The target is a protein from Digitaria exilis with a bifunctional inhibitor/plant lipid transfer protein/seed storage helical domain. Its binding site is a short hydrophobic strand, flanked by loops carrying charged residues and by nearby helices.

Target sequence: MLVLAVGVSVQVTGVKNIGCRNSEKQRILHDCARLLRHDDLPIIVGRDSLCCCAVRAVPHKNMTCIAGLLTDAEKKLHSADKIQRLEPLC

The binder is a nanobody, numbered sequentially rather than by an antibody scheme.

Starting sequence: QVQLVESGGGSVQAGGSLRLSCAASGNISSGLSAGWFRQAPGKEREGVAALRNRDRKTYYADSVKGRFTVSLDNAKNTVYLQMNSLKPEDTALYYCAALEVVRSRSSVYFISSGYWGQGTQVTVSA

Predicted complex (target, then binder):
């Protein structure tokens, strides 16, 4: 049931997440910066860290929503995959 | 219920060595991963080393790689941190913790439960 190509702006699969804010993204990028690099270095973090506090402050810890807010420039600096991995950890 | 107790801290001159112990008590499954964290005054606690118990693979923060070694003695349920070539910047209160392990495409990261022991002080003088 995919309805595309009609003249009205109907999006079947393109509904953006509305459960997170840009300010929450910015907090995550700031407080989790060391965890989000595009590298293979080990990252060892505490559940009580500022990073995990920022994650828990997002409704439902919705890291898929946060990853969806990344700009192209932010994706070059931060791994969206690692952001999503924070959800079950924190 | 598992309890973790740190020991082995002390004072040493730069270039010296110390060995920290993390003794686990209670009924411990062989699947428990463990690691070491440290906290210097005015800084957030940072991860130092981790051991994934399943395959005994070890991981280290860049600042200690080549100088610190984590190991496990299953018979004693004890995780060790051997610290060599110590520097004044290694001065901190050291904690051990149980870890949850997650792999990402090219990275491995560990997260503690947030329950900390009392820690053991390491002081490295110039």
């Amino acid at each position: 049931m995919l309805v595309l190509a009609v003249g009205v702006s109907v999006q079947v699969t393109g509904v953006k997440n509305i459960g997170c804010r840009n300010s929450e993204k910015q907090r995550i990028l700031h407080d989790c910066a060391r965890l989000l690099r595009h590298d293979d270095l080990p990252i060892i973090v505490g559940r009580d860290s500022l990073c995990c506090c920022a994650v828990r402050a997002v409704p439902h810890k919705n890291m898929t929503c946060i990853a969806g807010l990344l700009t192209d420039a932010e994706k070059k600096l931060h791994s969206a995959d690692k952001i999503q991995r924070l959800e079950p950890l924190c | 219920q598992v309890q973790l107790v740190e020991s082995g801290g002390g004072s040493v001159q730069a270039g010296g060595s110390l060995r920290l112990s993390c003794a686990a008590s209670g009924n411990i499954s062989s699947g428990l991963s463990a690691g070491w964290f440290r906290q210097a005054p005015g800084k957030e606690r940072e991860g130092v080393a981790a051991l994934r118990n399943r395959d005994r693979k070890t991981y280290y923060a860049d600042s200690v790689k080549g100088r610190f070694t984590v190991s496990l003695d299953n018979a004693k349920n004890t995780v060790y941190l051997q610290m060599n070539s110590l520097k004044p910047e290694d001065t901190a209160l050291y904690y051990c913790a149980a870890l949850e392990v997650v792999r990402s495409r090219s990275s491995v990261y560990f997260i503690s439960s947030g329950y900390w022991g009392q820690g053991t002080q390491v002081t490295v003088s110039a």

The nanobody's CDR3 pairs with target strand I43–G46 and reaches helical R85 and L89, while its framework meets target I44, D48 and L50. All structures and binding changes here are computed, not measured. Each candidate modifies the incumbent, the best design so far.

In CDR3, S104 hydrogen-bonds to target D81, and Y109 rests against target I43, R85 and L89. Does S104→G/Y109→F leave predicted affinity intact?

Result: Predicted affinity actually rises sharply, making this the incumbent. G104 gives up the bond, F109 adds target K82, and binder S106 and S107 gain hydrogen bonds to target D40 and L41. Glycine may let the loop settle, but neither change is tested alone here.

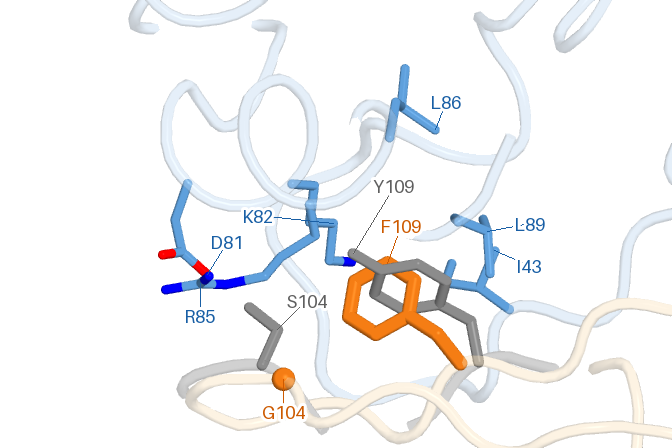
S104→G/Y109→F near target I43, D81, R85 and L89, with old side chains gray, new ones orange and target residues blue. Each close-up shows one of several predicted models, with close polar atoms joined by dashes; a bond that most other predictions lack is treated as absent in the text.

Binder V108 pairs backbone to backbone with target I43, as S112 does with target V45 and R47. How would you characterise the impact of V108→S/S112→A on the bound state?

Result: The modelled complex is greatly destabilised. The pose shifts, the pairing with I43 and R47 disappears, and binder R45 loses its salt bridge to target D48. The strand alignment appears disturbed.

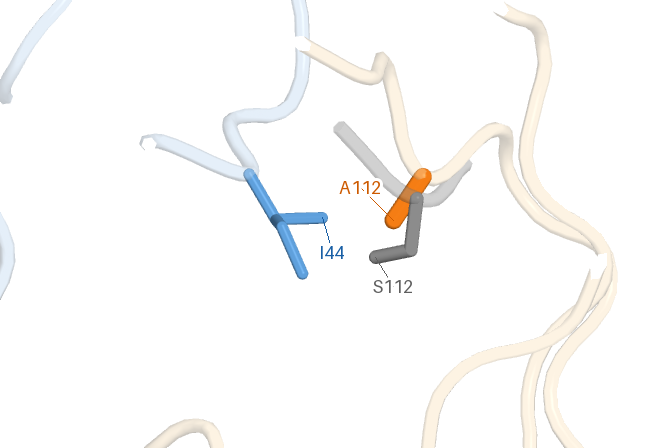
S112→A near target I44, with the old binder laid onto the new pose.

Binder S106 hydrogen-bonds to target D40, and S112 pairs with target V45 and R47. What consequence does S106→N/S112→A have for binding?

Result: Predicted binding becomes much weaker, with no reliable pose to interpret. Suspicion falls on S112→A, shared with the previous candidate.

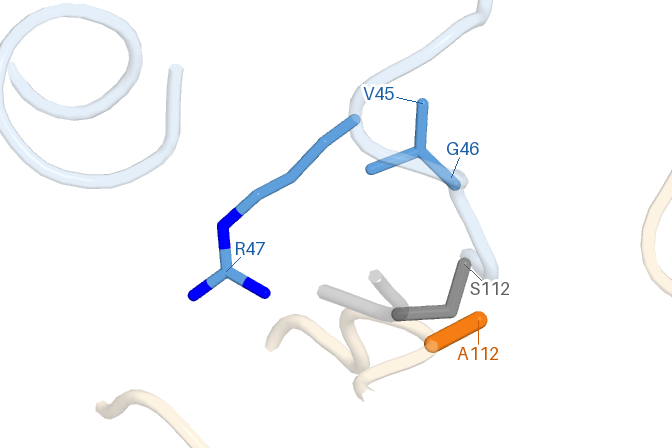
S112→A beside target V45, G46 and R47.

Binder V108 bonds to target I43 through its backbone. Would ordering V108→S alone give us a better binder?

Result: No, a worse one is predicted. S108 keeps that bond, but binder S106 and S107 lose theirs to target D40 and L41. Flexible serine may brace the loop less well than branched valine.

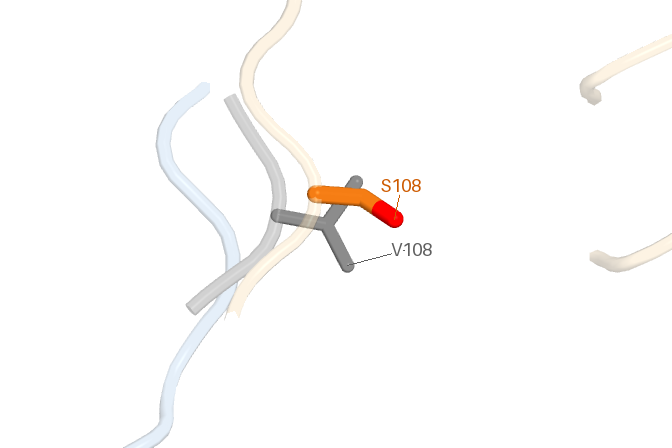
V108→S, with no target residue close enough to be drawn.

R103, in CDR3, only grazes target R85. If we swap in R103→S, does the binder hold on any differently?

Result: Not really; predicted binding is about the same, and the incumbent stays. S103 makes no lasting target contact, so the arginine side chain seems to contribute little.

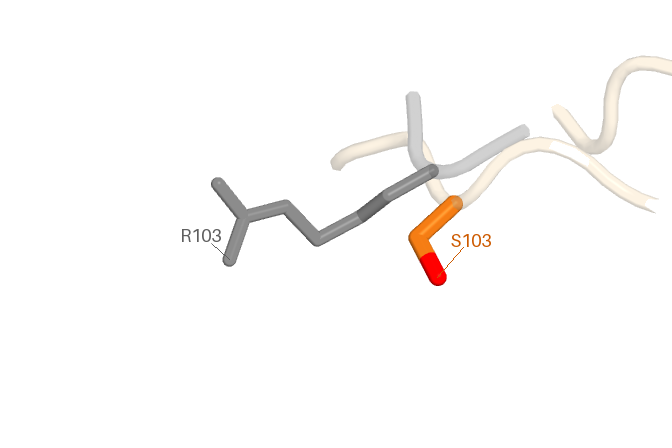
R103→S, with no target residue near enough to show.

A50, in CDR2, sits against target I44, and CDR3's R105 forms a salt bridge with target D81. Does A50→M/R105→K leave predicted affinity intact?

Result: No, predicted affinity drops steeply, and no dependable pose emerges. Lysine keeps the charge, whereas methionine adds considerable bulk, so crowding at I44 is plausible but unproven.

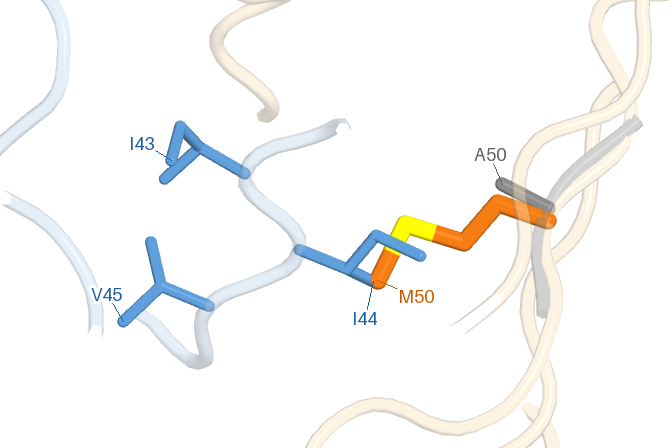
A50→M near target I43, I44 and V45, with the variant laid onto the earlier design's pose.

Binder S112 pairs with the backbone of target V45 and R47. How does S112→A alone affect the bound state?

Result: The modelled complex is severely destabilised, leaving no trustworthy pose. Alanine can make the same backbone bonds, so the serine hydroxyl may support this version of the loop.

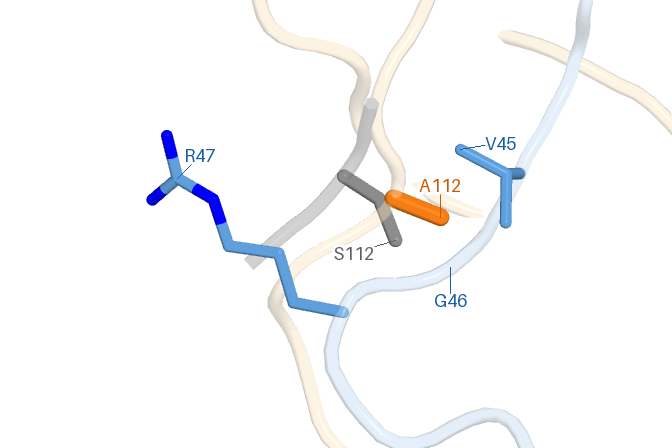
S112→A alongside target V45, G46 and R47.

CDR1's L32 has no steady contact, while binder S106 bonds to target D40, V108 to target I43, and S112 to target V45 and R47. What does L32→Y/S106→N/V108→P/S112→A do to binding?

Result: Predicted binding becomes stronger, and all these changes enter the incumbent. Y32 makes no steady contact either, N106 bonds to and leans on D40, and A112 retains the backbone pairing. P108, lacking an amide hydrogen, only brushes target P42 and I43. Its rigidity may make the serine at 112 dispensable, although Y32 could also act indirectly.

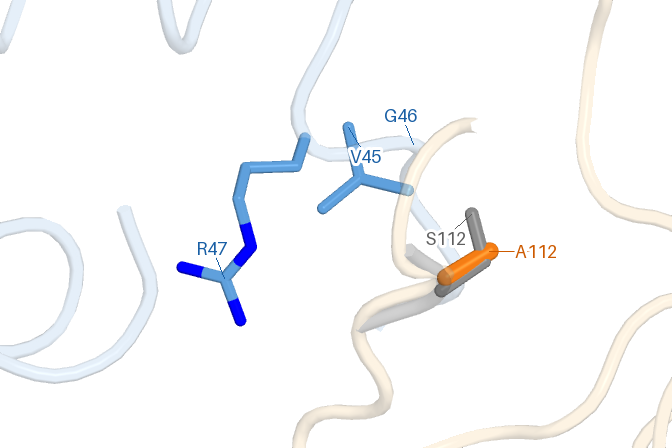
S112→A next to target V45, G46 and R47.

Binder P108 lightly touches target P42 and I43. Would ordering P108→S give us a better binder?

Result: No, a far worse one is predicted. S108 restores the backbone bond to I43 and contacts P42, yet binder E100 and R105 lose their salt bridges to target R47 and D81, and N106 its bond to target D40. Loop shape apparently matters more than that restored bond.

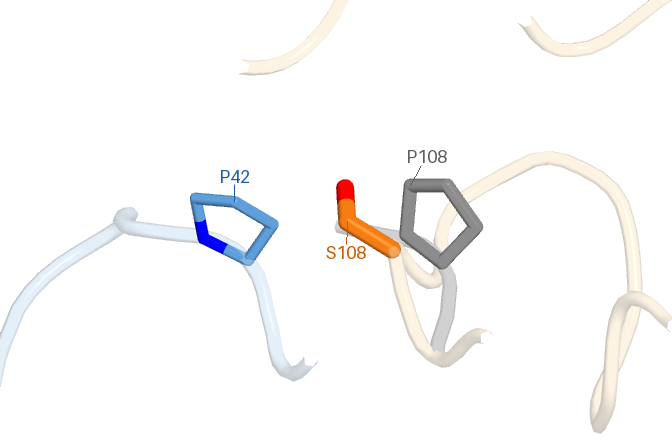
P108→S beside target P42.

Binder S107 bonds to target D40's backbone and touches target P42, while I111 lies against target V45, G46, R47 and L89. With S107→M/I111→A, does the binder hold on differently?

Result: Yes, it is predicted to hold on better, and becomes the incumbent. M107 spreads across target D40, L41 and P42, while A111 keeps only R47 and L89. Methionine's nonpolar reach may suit that loop, or alanine may relieve crowding; their contributions cannot be separated.

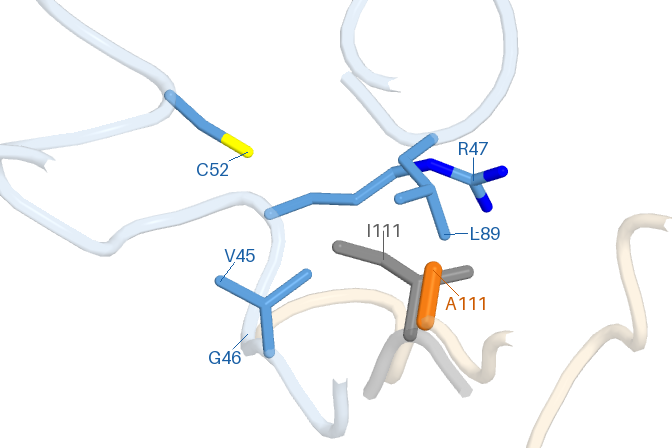
I111→A among target V45, G46, R47, C52 and L89.

Binder F110 pairs with the backbone of target I43 and V45 and covers target I44. Does F110→L leave predicted affinity intact?

Result: No, predicted affinity falls heavily, without a credible pose. Leucine is hydrophobic too, so the ring's size or flatness probably matters.

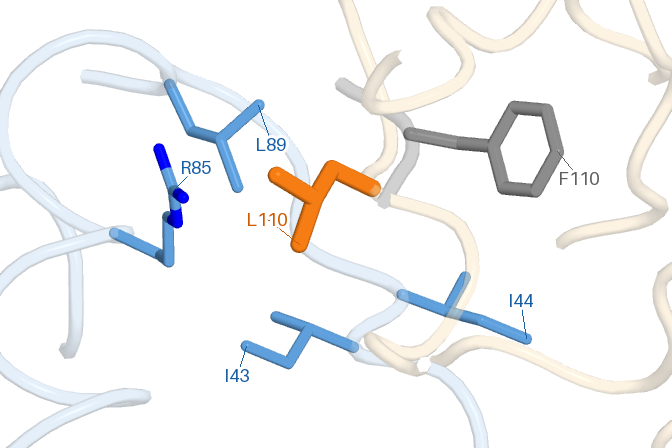
F110→L near target I43, I44, R85 and L89.

Binder F110 covers target I44, while S113 just brushes target R47. How would you characterise the impact of F110→I/S113→R?

Result: The modelled complex is strongly destabilised, and its pose is unresolved. Losing the ring again could suffice, though arginine near target R47 may add repulsion.

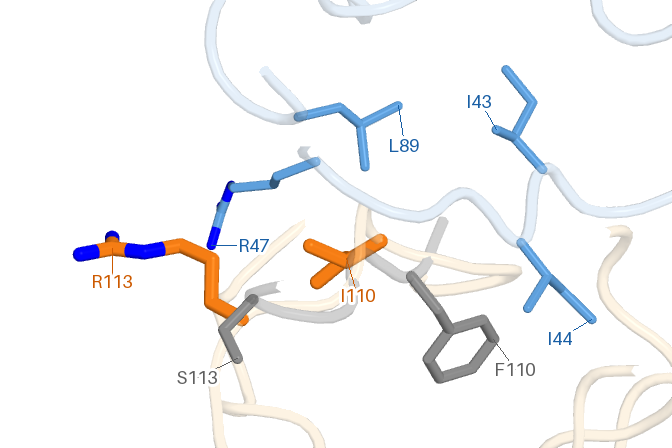
F110→I/S113→R near target I43, I44, R47 and L89, with the variant laid onto the earlier design's pose.

Binder F109 contacts target P42, I43, K82, R85 and L89. What consequence does F109→Y have for binding?

Result: Predicted binding strengthens, and tyrosine returns to the incumbent. It keeps those contacts except K82, with no new hydrogen bond to explain the gain. This hints that S104→G drove the first candidate's improvement, though the surrounding loop has since changed.

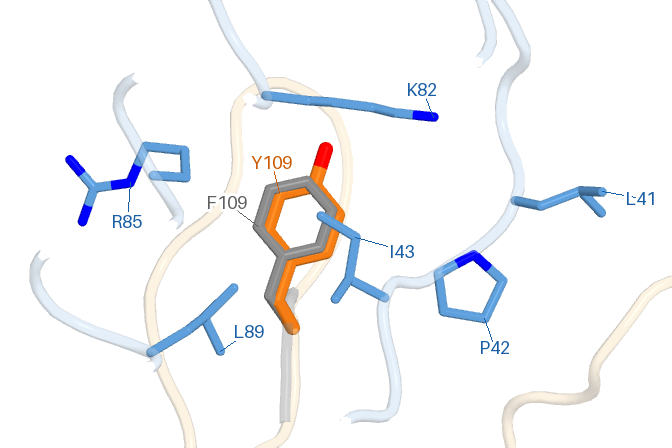
F109→Y among target P42, I43, K82, R85 and L89.

Binder A50 touches target I44, and R103 now bonds through its backbone to target R85. Would ordering A50→V/R103→I give us a better binder?

Result: No, the prediction is much worse. V50 still meets I44, but I103 loses the bond to R85. Since position 103 tolerated serine earlier, bulk at 50 is again suspect, although branched isoleucine could also distort the loop.

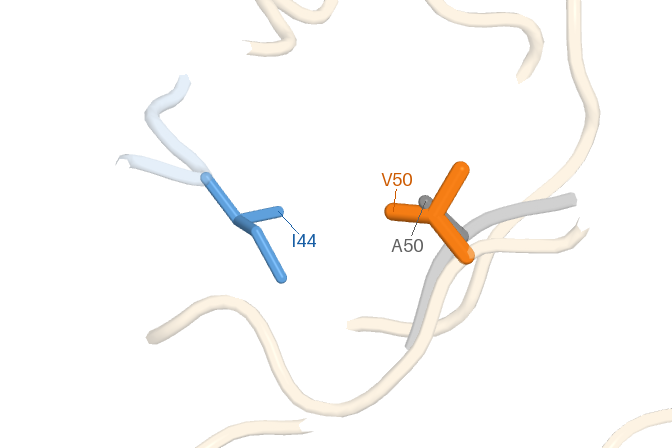
A50→V beside target I44.

Binder Y109 contacts target P42, I43, R85 and L89, and A111 meets target R47 and L89. If we swap in Y109→F/A111→V, does the hold change?

Result: Yes, the binder is predicted to lose much of its hold. V111 adds target V45, but F109 loses P42, binder M107 loses target L41, and binder R103 its bond to R85. Undoing the favourable tyrosine probably contributes, and valine may displace the loop further.

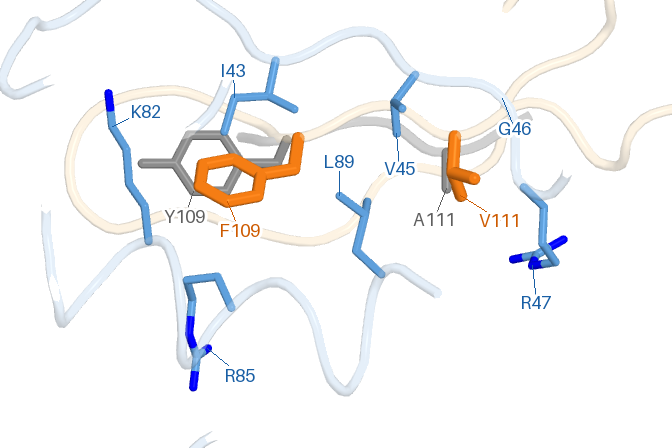
Y109→F/A111→V near target I43, V45, R47, R85 and L89.

In CDR3, E100 forms a salt bridge with target R47, V102 touches target P88 and L89, R103 bonds to target R85, and G114 grazes target D48. Does E100→Q/V102→Y/R103→L/G114→H leave predicted affinity intact?

Result: No, predicted affinity drops. Q100 and Y102 hydrogen-bond to R47, L103 keeps the backbone bond, and H114 rests on D48, while binder Y109 loses target P42. Neutral bonds may not replace the salt bridge, but no single change can be blamed.

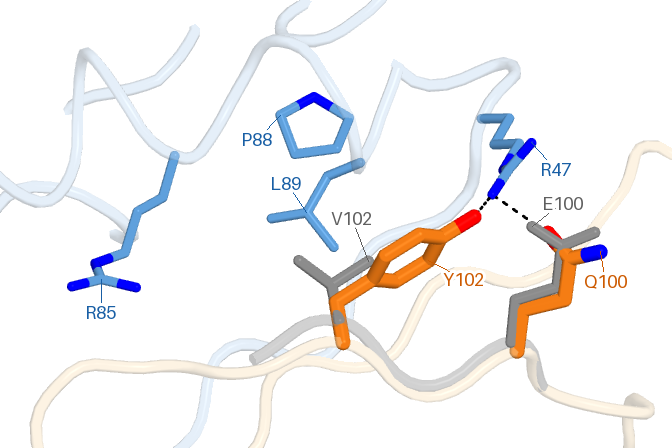
E100→Q/V102→Y near target R47, R85, P88 and L89.

The best design overall is the incumbent left by F109→Y. It carries L32→Y/S104→G/S106→N/S107→M/V108→P/I111→A/S112→A, has a confidently modelled interface, and is predicted to bind far better than the start.

Final sequence: QVQLVESGGGSVQAGGSLRLSCAASGNISSGYSAGWFRQAPGKEREGVAALRNRDRKTYYADSVKGRFTVSLDNAKNTVYLQMNSLKPEDTALYYCAALEVVRGRNMPYFAASGYWGQGTQVTVSA

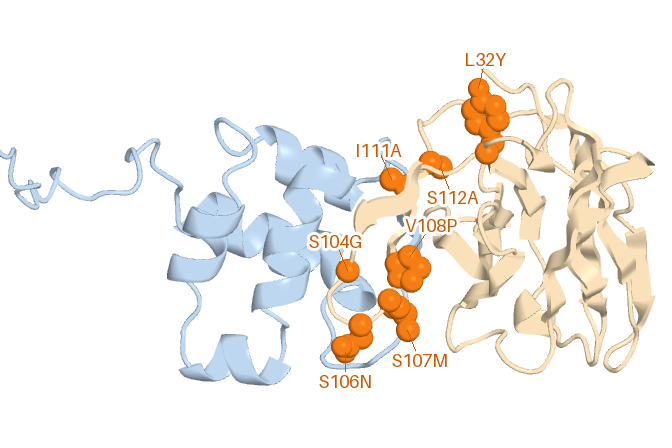
The final complex, with the target pale blue, the binder pale orange and side chains differing from the start as orange spheres.

So what does this target want? The predictions favor a CDR3 whose positions 110 and 112 pair with the backbone of target I43, V45 and R47, with phenylalanine at 110 covering target I44 and tyrosine at 109 reaching target R85 and L89. They support glycine at 104, proline at 108, and methionine at 107 together with alanine at 111, though each arrived with other changes. Around this core, binder E100 offers an acid to target R47, while framework R45 and W116 engage target D48.

The predictions disfavor serine at binder position 108, aliphatic replacements for F110 and, less certainly, anything larger than alanine at 50. Alanine at 112 fares well only in the loop that acquired P108 and its companion changes, so even a small substitution needs judging in its surroundings.